Engineer: A tryptophan on a target loop marks this site on a peptidase M15C domain-containing protein. The binder is a helical minibinder of 75 residues.

Target sequence: MSGLVAEQAAFLIDVSRLIQFATAEGWVITGGELWRSPEQQEIYYKSGRSKTMNSNHLRRCAIDLNFFWNGKLVWDKELIRTVGEYWESLGPKNRWGGNFKDFVDVPHFERRSSF

Starting binder: QSLEEAKEEMMAAYREALEKARRREAGEDDDEEEEKALLSRYMRKNAAFKKQILAEGGTDDEFISFVTNFVRSAQ

In silico complex, binder last:
């Protein structure tokens, strides 16, 4: 099995745990992007919606999740922080976008790898 | 704080946040700032409950199982 496939599989297992945890807290969640094409990444980069051309979405090692409380979409970092902290507790490569220093991205959850 | 106290506080905070959200959805209340504050309080109590489970040798799975059953029953 290639090293990249192993990283993608480990990521996806962690996503399954994340979904269960967030749902247990009472969030209703829906999925956004997991994989993003290079063409779409360029569009996001040029429009300022992403700060890199080397996103973990390109490698299937990131996912965006939408969090709803009583039917309303929530973007507040502090309300979602327990979910982000859970994600980062699953392994040393996991990063929640709410903890990004330069460009906070609250719905974003990723696994960083050398690939 | 005891595990039972952390559990009871988390459950009470969830019910309060949920009741507020439902009153607002029904048009019986228009205080969005209080709704956000109650939700924030629940999230802090939830985190405290998880911390206490782990401190007493419990697991993430035990936390998830308990809260999943509770949230389902409370809705």
């Amino acid at each position: 099995m290639s090293g990249l496939v192993a990283e993608q599989a480990a990521f996806l297992i962690d996503v399954s745990r994340l979904i269960q945890f967030a749902t247990a807290e009472g969030w209703v969640i829906t999925g956004g992007e997991l994989w993003r094409s290079p063409e779409q990444q360029e569009i996001y980069y040029k429009s300022g919606r992403s700060k890199t051309m080397n996103s973990n979405h390109l490698r299937r090692c990131a996912i965006d999740l939408n969090f709803f409380w009583n039917g309303k979409l929530v973007w507040d970092k502090e309300l979602i922080r327990t979910v982000g902290e859970y994600w980062e507790s699953l392994g040393p490569k996991n990063r929640w976008g709410g903890n990004f220093k330069d460009f906070v991205d609250v719905p974003h959850f990723e696994r960083r790898s050398s690939f | 704080q005891s595990l039972e106290e952390a559990k009871e506080e988390m459950m009470a905070a969830y019910r309060e946040a949920l009741e507020k959200a439902r009153r607002r959805e029904a048009g019986e209340d228009d205080d969005e700032e209080e709704e956000k504050a109650l939700l924030s309080r629940y999230m802090r109590k939830n985190a405290a409950f998880k911390k206490q489970i782990l401190a007493e040798g419990g697991t993430d799975d035990e936390f998830i199982s308990f809260v999943t059953n509770f949230v389902r029953s409370a809705q």

Analyst: That tryptophan is the target's W69, which the binder's Y14 and L39 rest against. Every structure and binding effect here is a computational judgment from a model's assessment of the interface, not a measurement.

Engineer: What does V71W do in the binder's third helix?

Analyst: It ranks lower than the start. Valine only grazes the target's A24 and G26, and with tryptophan the binder cannot be placed reliably. The ring may be too bulky there.

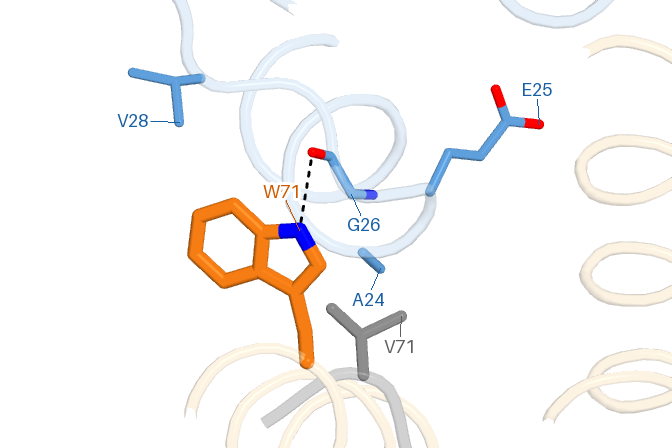
V71W beside target A24, E25 and G26, with the old side chain gray, the new one orange and target residues blue. In every panel, a dashed line is a polar contact in that particular model; the text goes by what most predictions agree on, which may be fewer bonds.

Engineer: And F63M, on the same helix?

Analyst: It is predicted to weaken binding. Phenylalanine lies against the target's F21, while the methionine candidate has no dependable pose. A flexible chain may be a poor replacement for contact between aromatic rings.

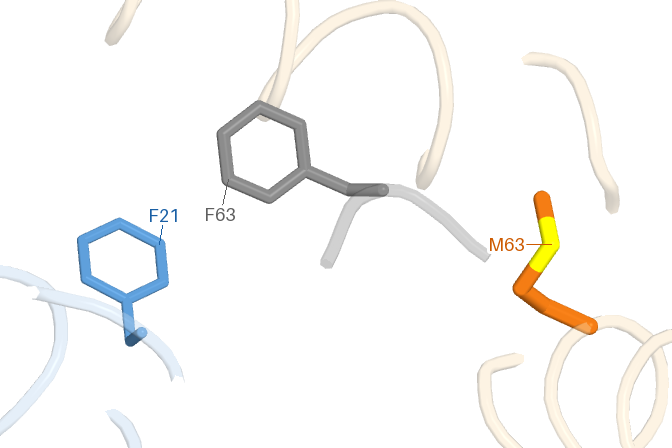
F63M, overlaid on the earlier pose, near target F21.

Engineer: How does M43H fare in the second helix?

Analyst: The predicted effect is negative. Methionine meets the target's W27, and histidine leaves the docking uncertain. A polar ring probably suits that hydrophobic surface less well.

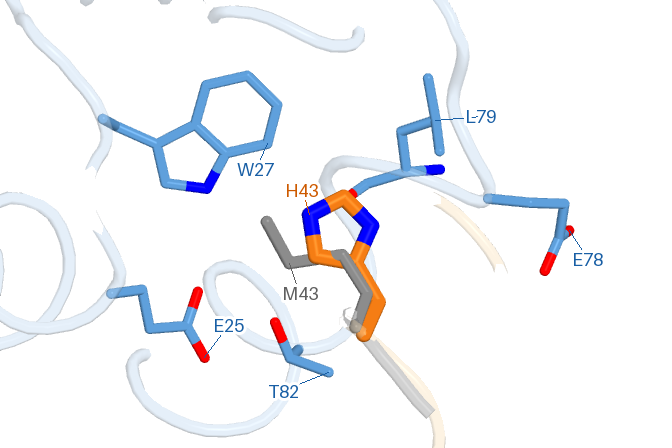
M43H, overlaid on the earlier pose, near target E25, W27 and L79.

Engineer: What about Y42R next door?

Analyst: It is inferior by the score. Tyrosine leans on the target's E25 and hydrogen-bonds to its backbone. Arginine yields no trustworthy pose. It can donate hydrogen bonds too, so the rigid ring may be what it lacks.

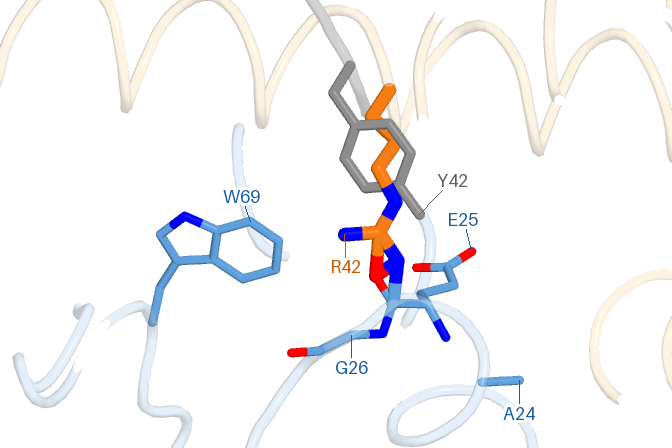
Y42R with target A24, E25, G26 and W69.

Engineer: And S40Y?

Analyst: It ranks about level, so the start remains the running best. Serine skims the target's L79, whereas tyrosine lies against both E78 and L79. The added contact brings no evident predicted benefit.

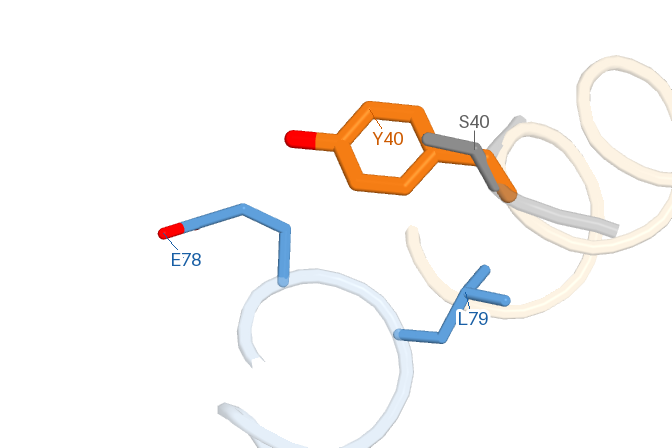
S40Y beside target E78 and L79.

Engineer: What does A17D do in the first helix?

Analyst: It is predicted to diminish binding. Alanine sits at the edge of the target's W69, and aspartate leaves the placement unresolved. A charge may be costly so near that ring.

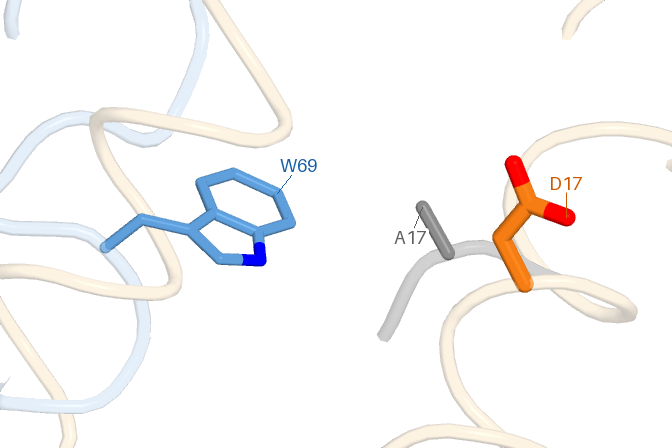
A17D, overlaid on the earlier pose, near target W69.

Engineer: How about K36Y in the second helix?

Analyst: It ranks higher and becomes the running best. Lysine forms a salt bridge with the target's D76. Tyrosine hydrogen-bonds to D76 instead and rests against both it and L79. A ring with a polar tip plausibly suits this meeting of acidic and hydrophobic surface.

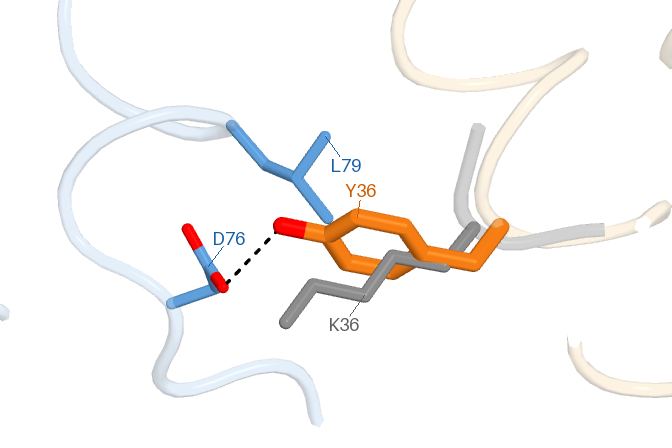
K36Y with target D76 and L79.

Engineer: With Y36 carried forward, what does L39M do?

Analyst: The candidate ranks lower. Leucine contacts the target's W69 and L79. Methionine keeps those and adds W27, while the binder's M43 reaches W69. These contacts do not explain the drop.

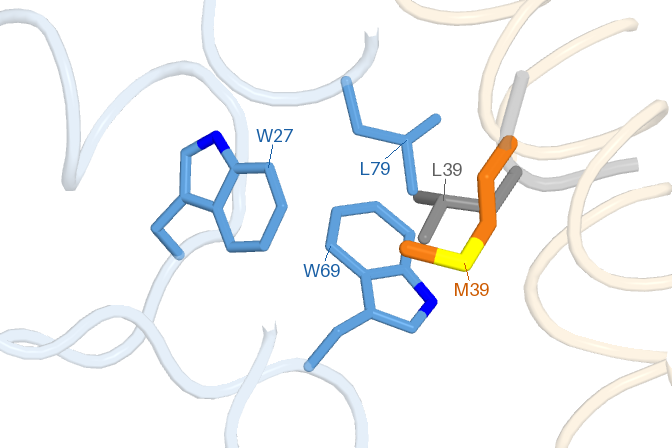
L39M among target W27, W69 and L79.

Engineer: And M43L?

Analyst: It is predicted to strengthen binding and joins K36Y in the running best. Methionine touches the target's E25 and W27, while leucine keeps E25 and trades W27 for L79. The binder's Y36 loses its hydrogen bond and packing with target D76, and binder N46 leaves target E25. Leucine's compact, less flexible shape may fit well enough to outweigh those losses.

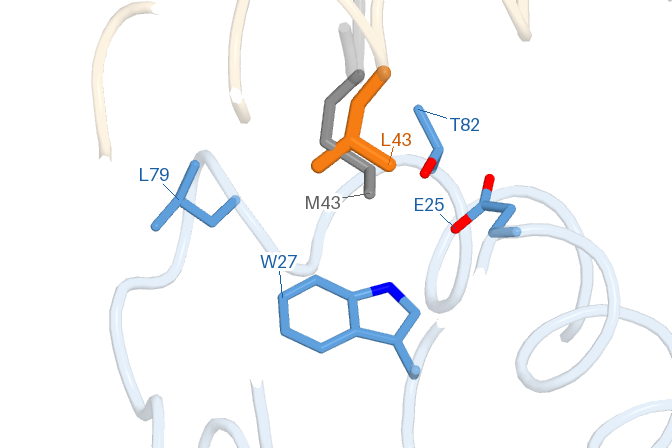
M43L with target E25, W27, L79 and T82.

Engineer: What does L39W do on that background?

Analyst: It ranks far lower. Leucine now nestles among the target's W27, W69 and L79, and tryptophan gives no reliable complex. Together with the methionine result, that suggests a space closely matched to leucine's size and shape.

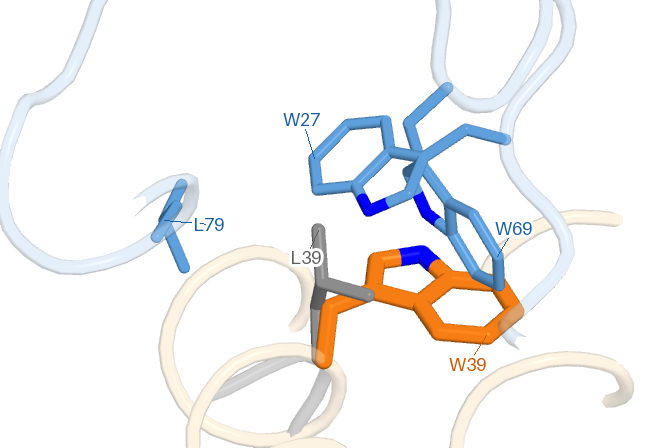
L39W, overlaid on the earlier pose, among target W27, W69 and L79.

Engineer: How does Y36E fare?

Analyst: The predicted effect is strongly negative. Tyrosine covers the target's L79, which glutamate hardly reaches. Binder L39 also loses target W27, although binder E25 gains a hydrogen bond to target N70. Lost hydrophobic packing is a likely cause, perhaps with repulsion from the target's D76.

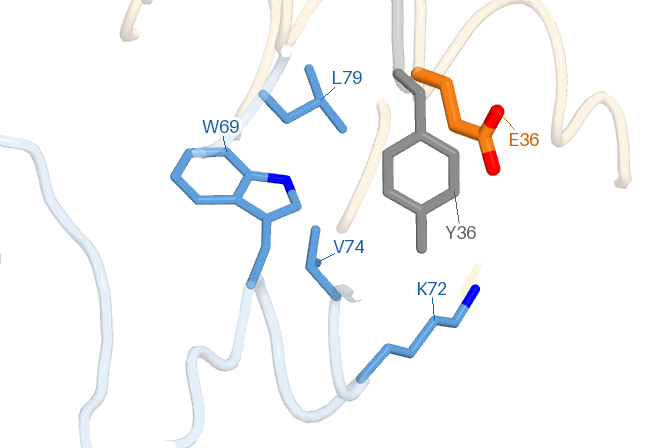
Y36E near target W69, K72, V74 and L79.

Engineer: What about V67S in the third helix?

Analyst: It is predicted to boost binding greatly, so the running best now carries K36Y, M43L and V67S. Both valine and serine contact the target's A24, but binder I64 now reaches target Q20, and binder V71 settles against target G26. The smaller side chain may let the helix sit closer.

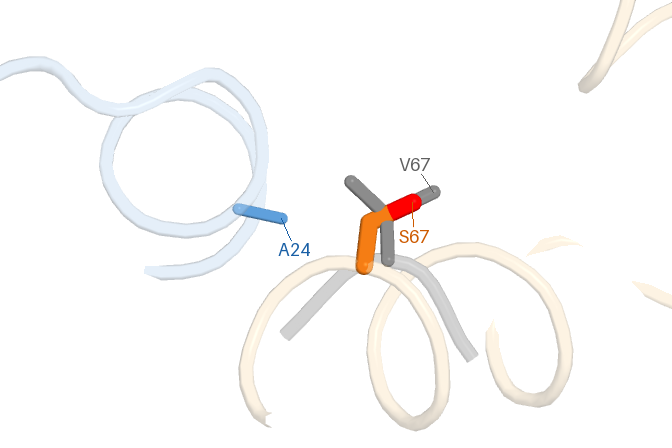
V67S beside target A24.

Engineer: And R24W in the first helix?

Analyst: It is inferior to the running best by the score. Arginine hydrogen-bonds to the backbone of the target's W69 and N70 and lies along its K72, despite their like charges. Tryptophan keeps only the K72 packing. The salt bridge to K72 passes from binder E32 to binder E35, and the binder's E25 and Y36 gain hydrogen bonds, but these apparently cannot replace arginine's hold on the loop backbone.

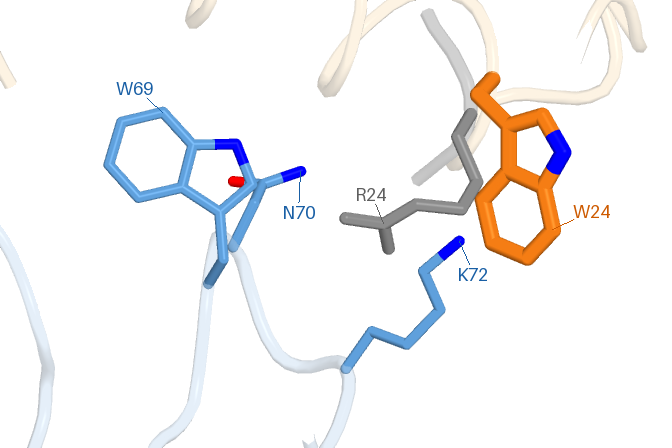
R24W with target W69, N70 and K72.

Engineer: What does E35V do in the second helix?

Analyst: It is predicted to weaken binding sharply. Glutamate only brushes the target's W69 and K72, and valine makes no lasting contact. Yet the pose shifts, and binder R24 loses its backbone hydrogen bonds and K72 packing. The glutamate may help indirectly, by positioning R24 or offsetting the nearby positive charges.

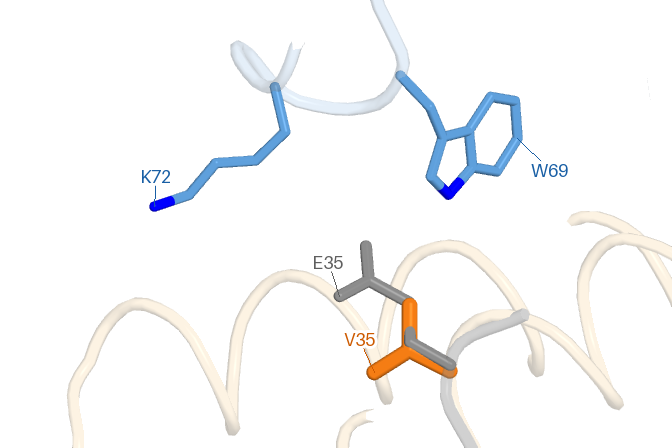
E35V near target W69 and K72.

Engineer: How about A21L in the first helix?

Analyst: It ranks much lower. Alanine sits against the target's N70 and hydrogen-bonds to it through its own backbone. Leucine keeps the contact without the bond. Binder Y36 gains target D76, but binder R24 loses its bond to target W69, and the binder's E25 and E32 lose packing on that loop. The extra bulk probably pushes the loop away.

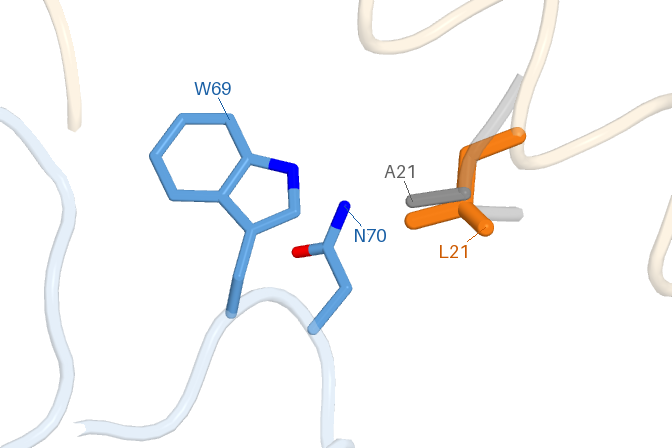
A21L beside target W69 and N70.

Engineer: And L43F?

Analyst: It is far inferior by the score. Phenylalanine keeps leucine's contacts with the target's E25 and L79 and adds W27 and W69. However, binder R24 loses its bond to target N70, and the binder's E25 and E32 lose packing on target N70 and K72. The larger ring may wedge the surfaces apart.

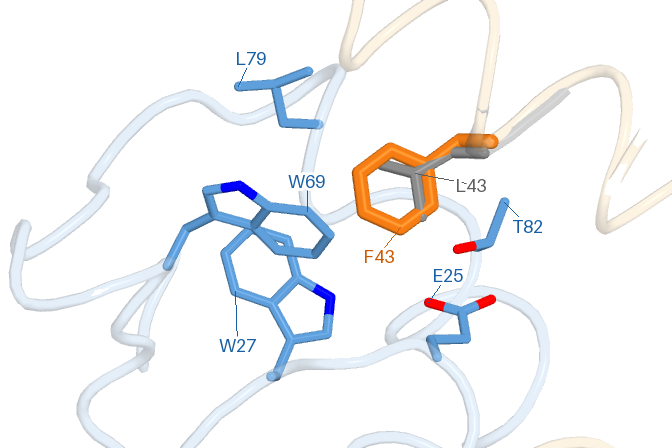
L43F among target E25, W27, W69 and L79.

Engineer: What about A21R?

Analyst: Predicted binding diminishes greatly. Arginine touches the target's N70 without alanine's backbone hydrogen bond, and brings its positive charge against target K72. Binder R24 loses its hold on the loop as well. Since leucine also ranks far lower here, size is the likely shared problem, with repulsion a possible addition.

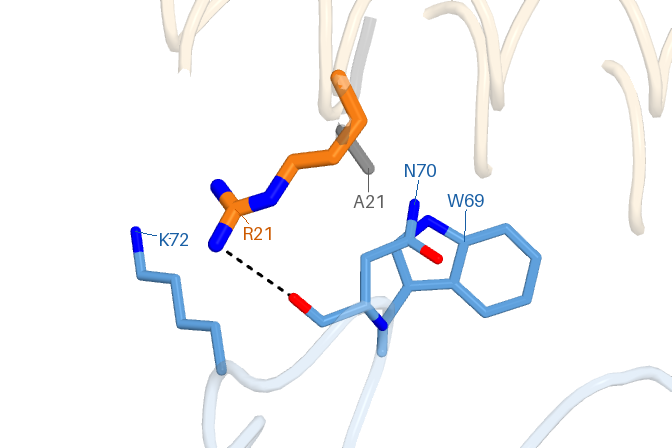
A21R with target W69, N70 and K72.

Engineer: Which candidate ranks highest overall?

Analyst: The one carrying the substitutions K36Y, M43L and V67S. It ranks far higher than the start, and its interface is predicted with confidence.

Its sequence: QSLEEAKEEMMAAYREALEKARRREAGEDDDEEEEYALLSRYLRKNAAFKKQILAEGGTDDEFISFSTNFVRSAQ

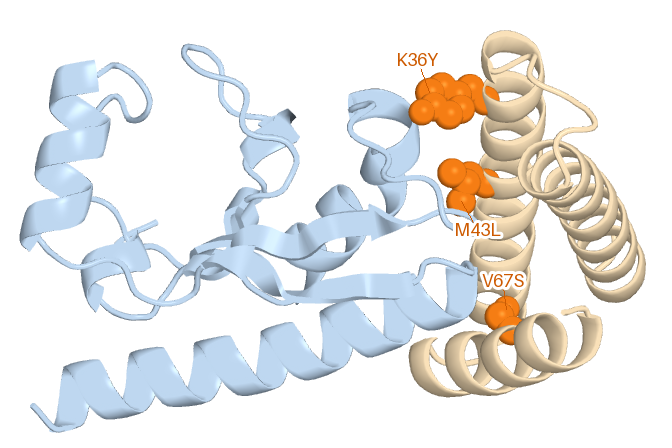
The whole final complex, with the target pale blue, the binder pale orange and side chains that differ from the start as orange spheres.

Engineer: So what does this target want from a binder?

Analyst: The predictions favor closely fitted hydrophobic side chains over the target's W27, W69 and L79. That means leucines at binder positions 39 and 43, with tyrosine at 36 covering L79. They also favor keeping binder Y42 bonded to the backbone of target E25, and binder F63 against target F21.

At the target loop bearing W69, N70 and K72, they favor a small alanine at binder position 21, arginine at 24 to bond with the backbone, and glutamate at 35, apparently in support. Opposite the target's A24, they prefer a small serine at 67.

They disfavor added bulk at binder positions 21, 39 and 71, rings at 43, and acidic side chains at 17 and 36. Extra contact alone does not reliably improve predicted binding, especially when it costs hydrogen bonds to the target loop.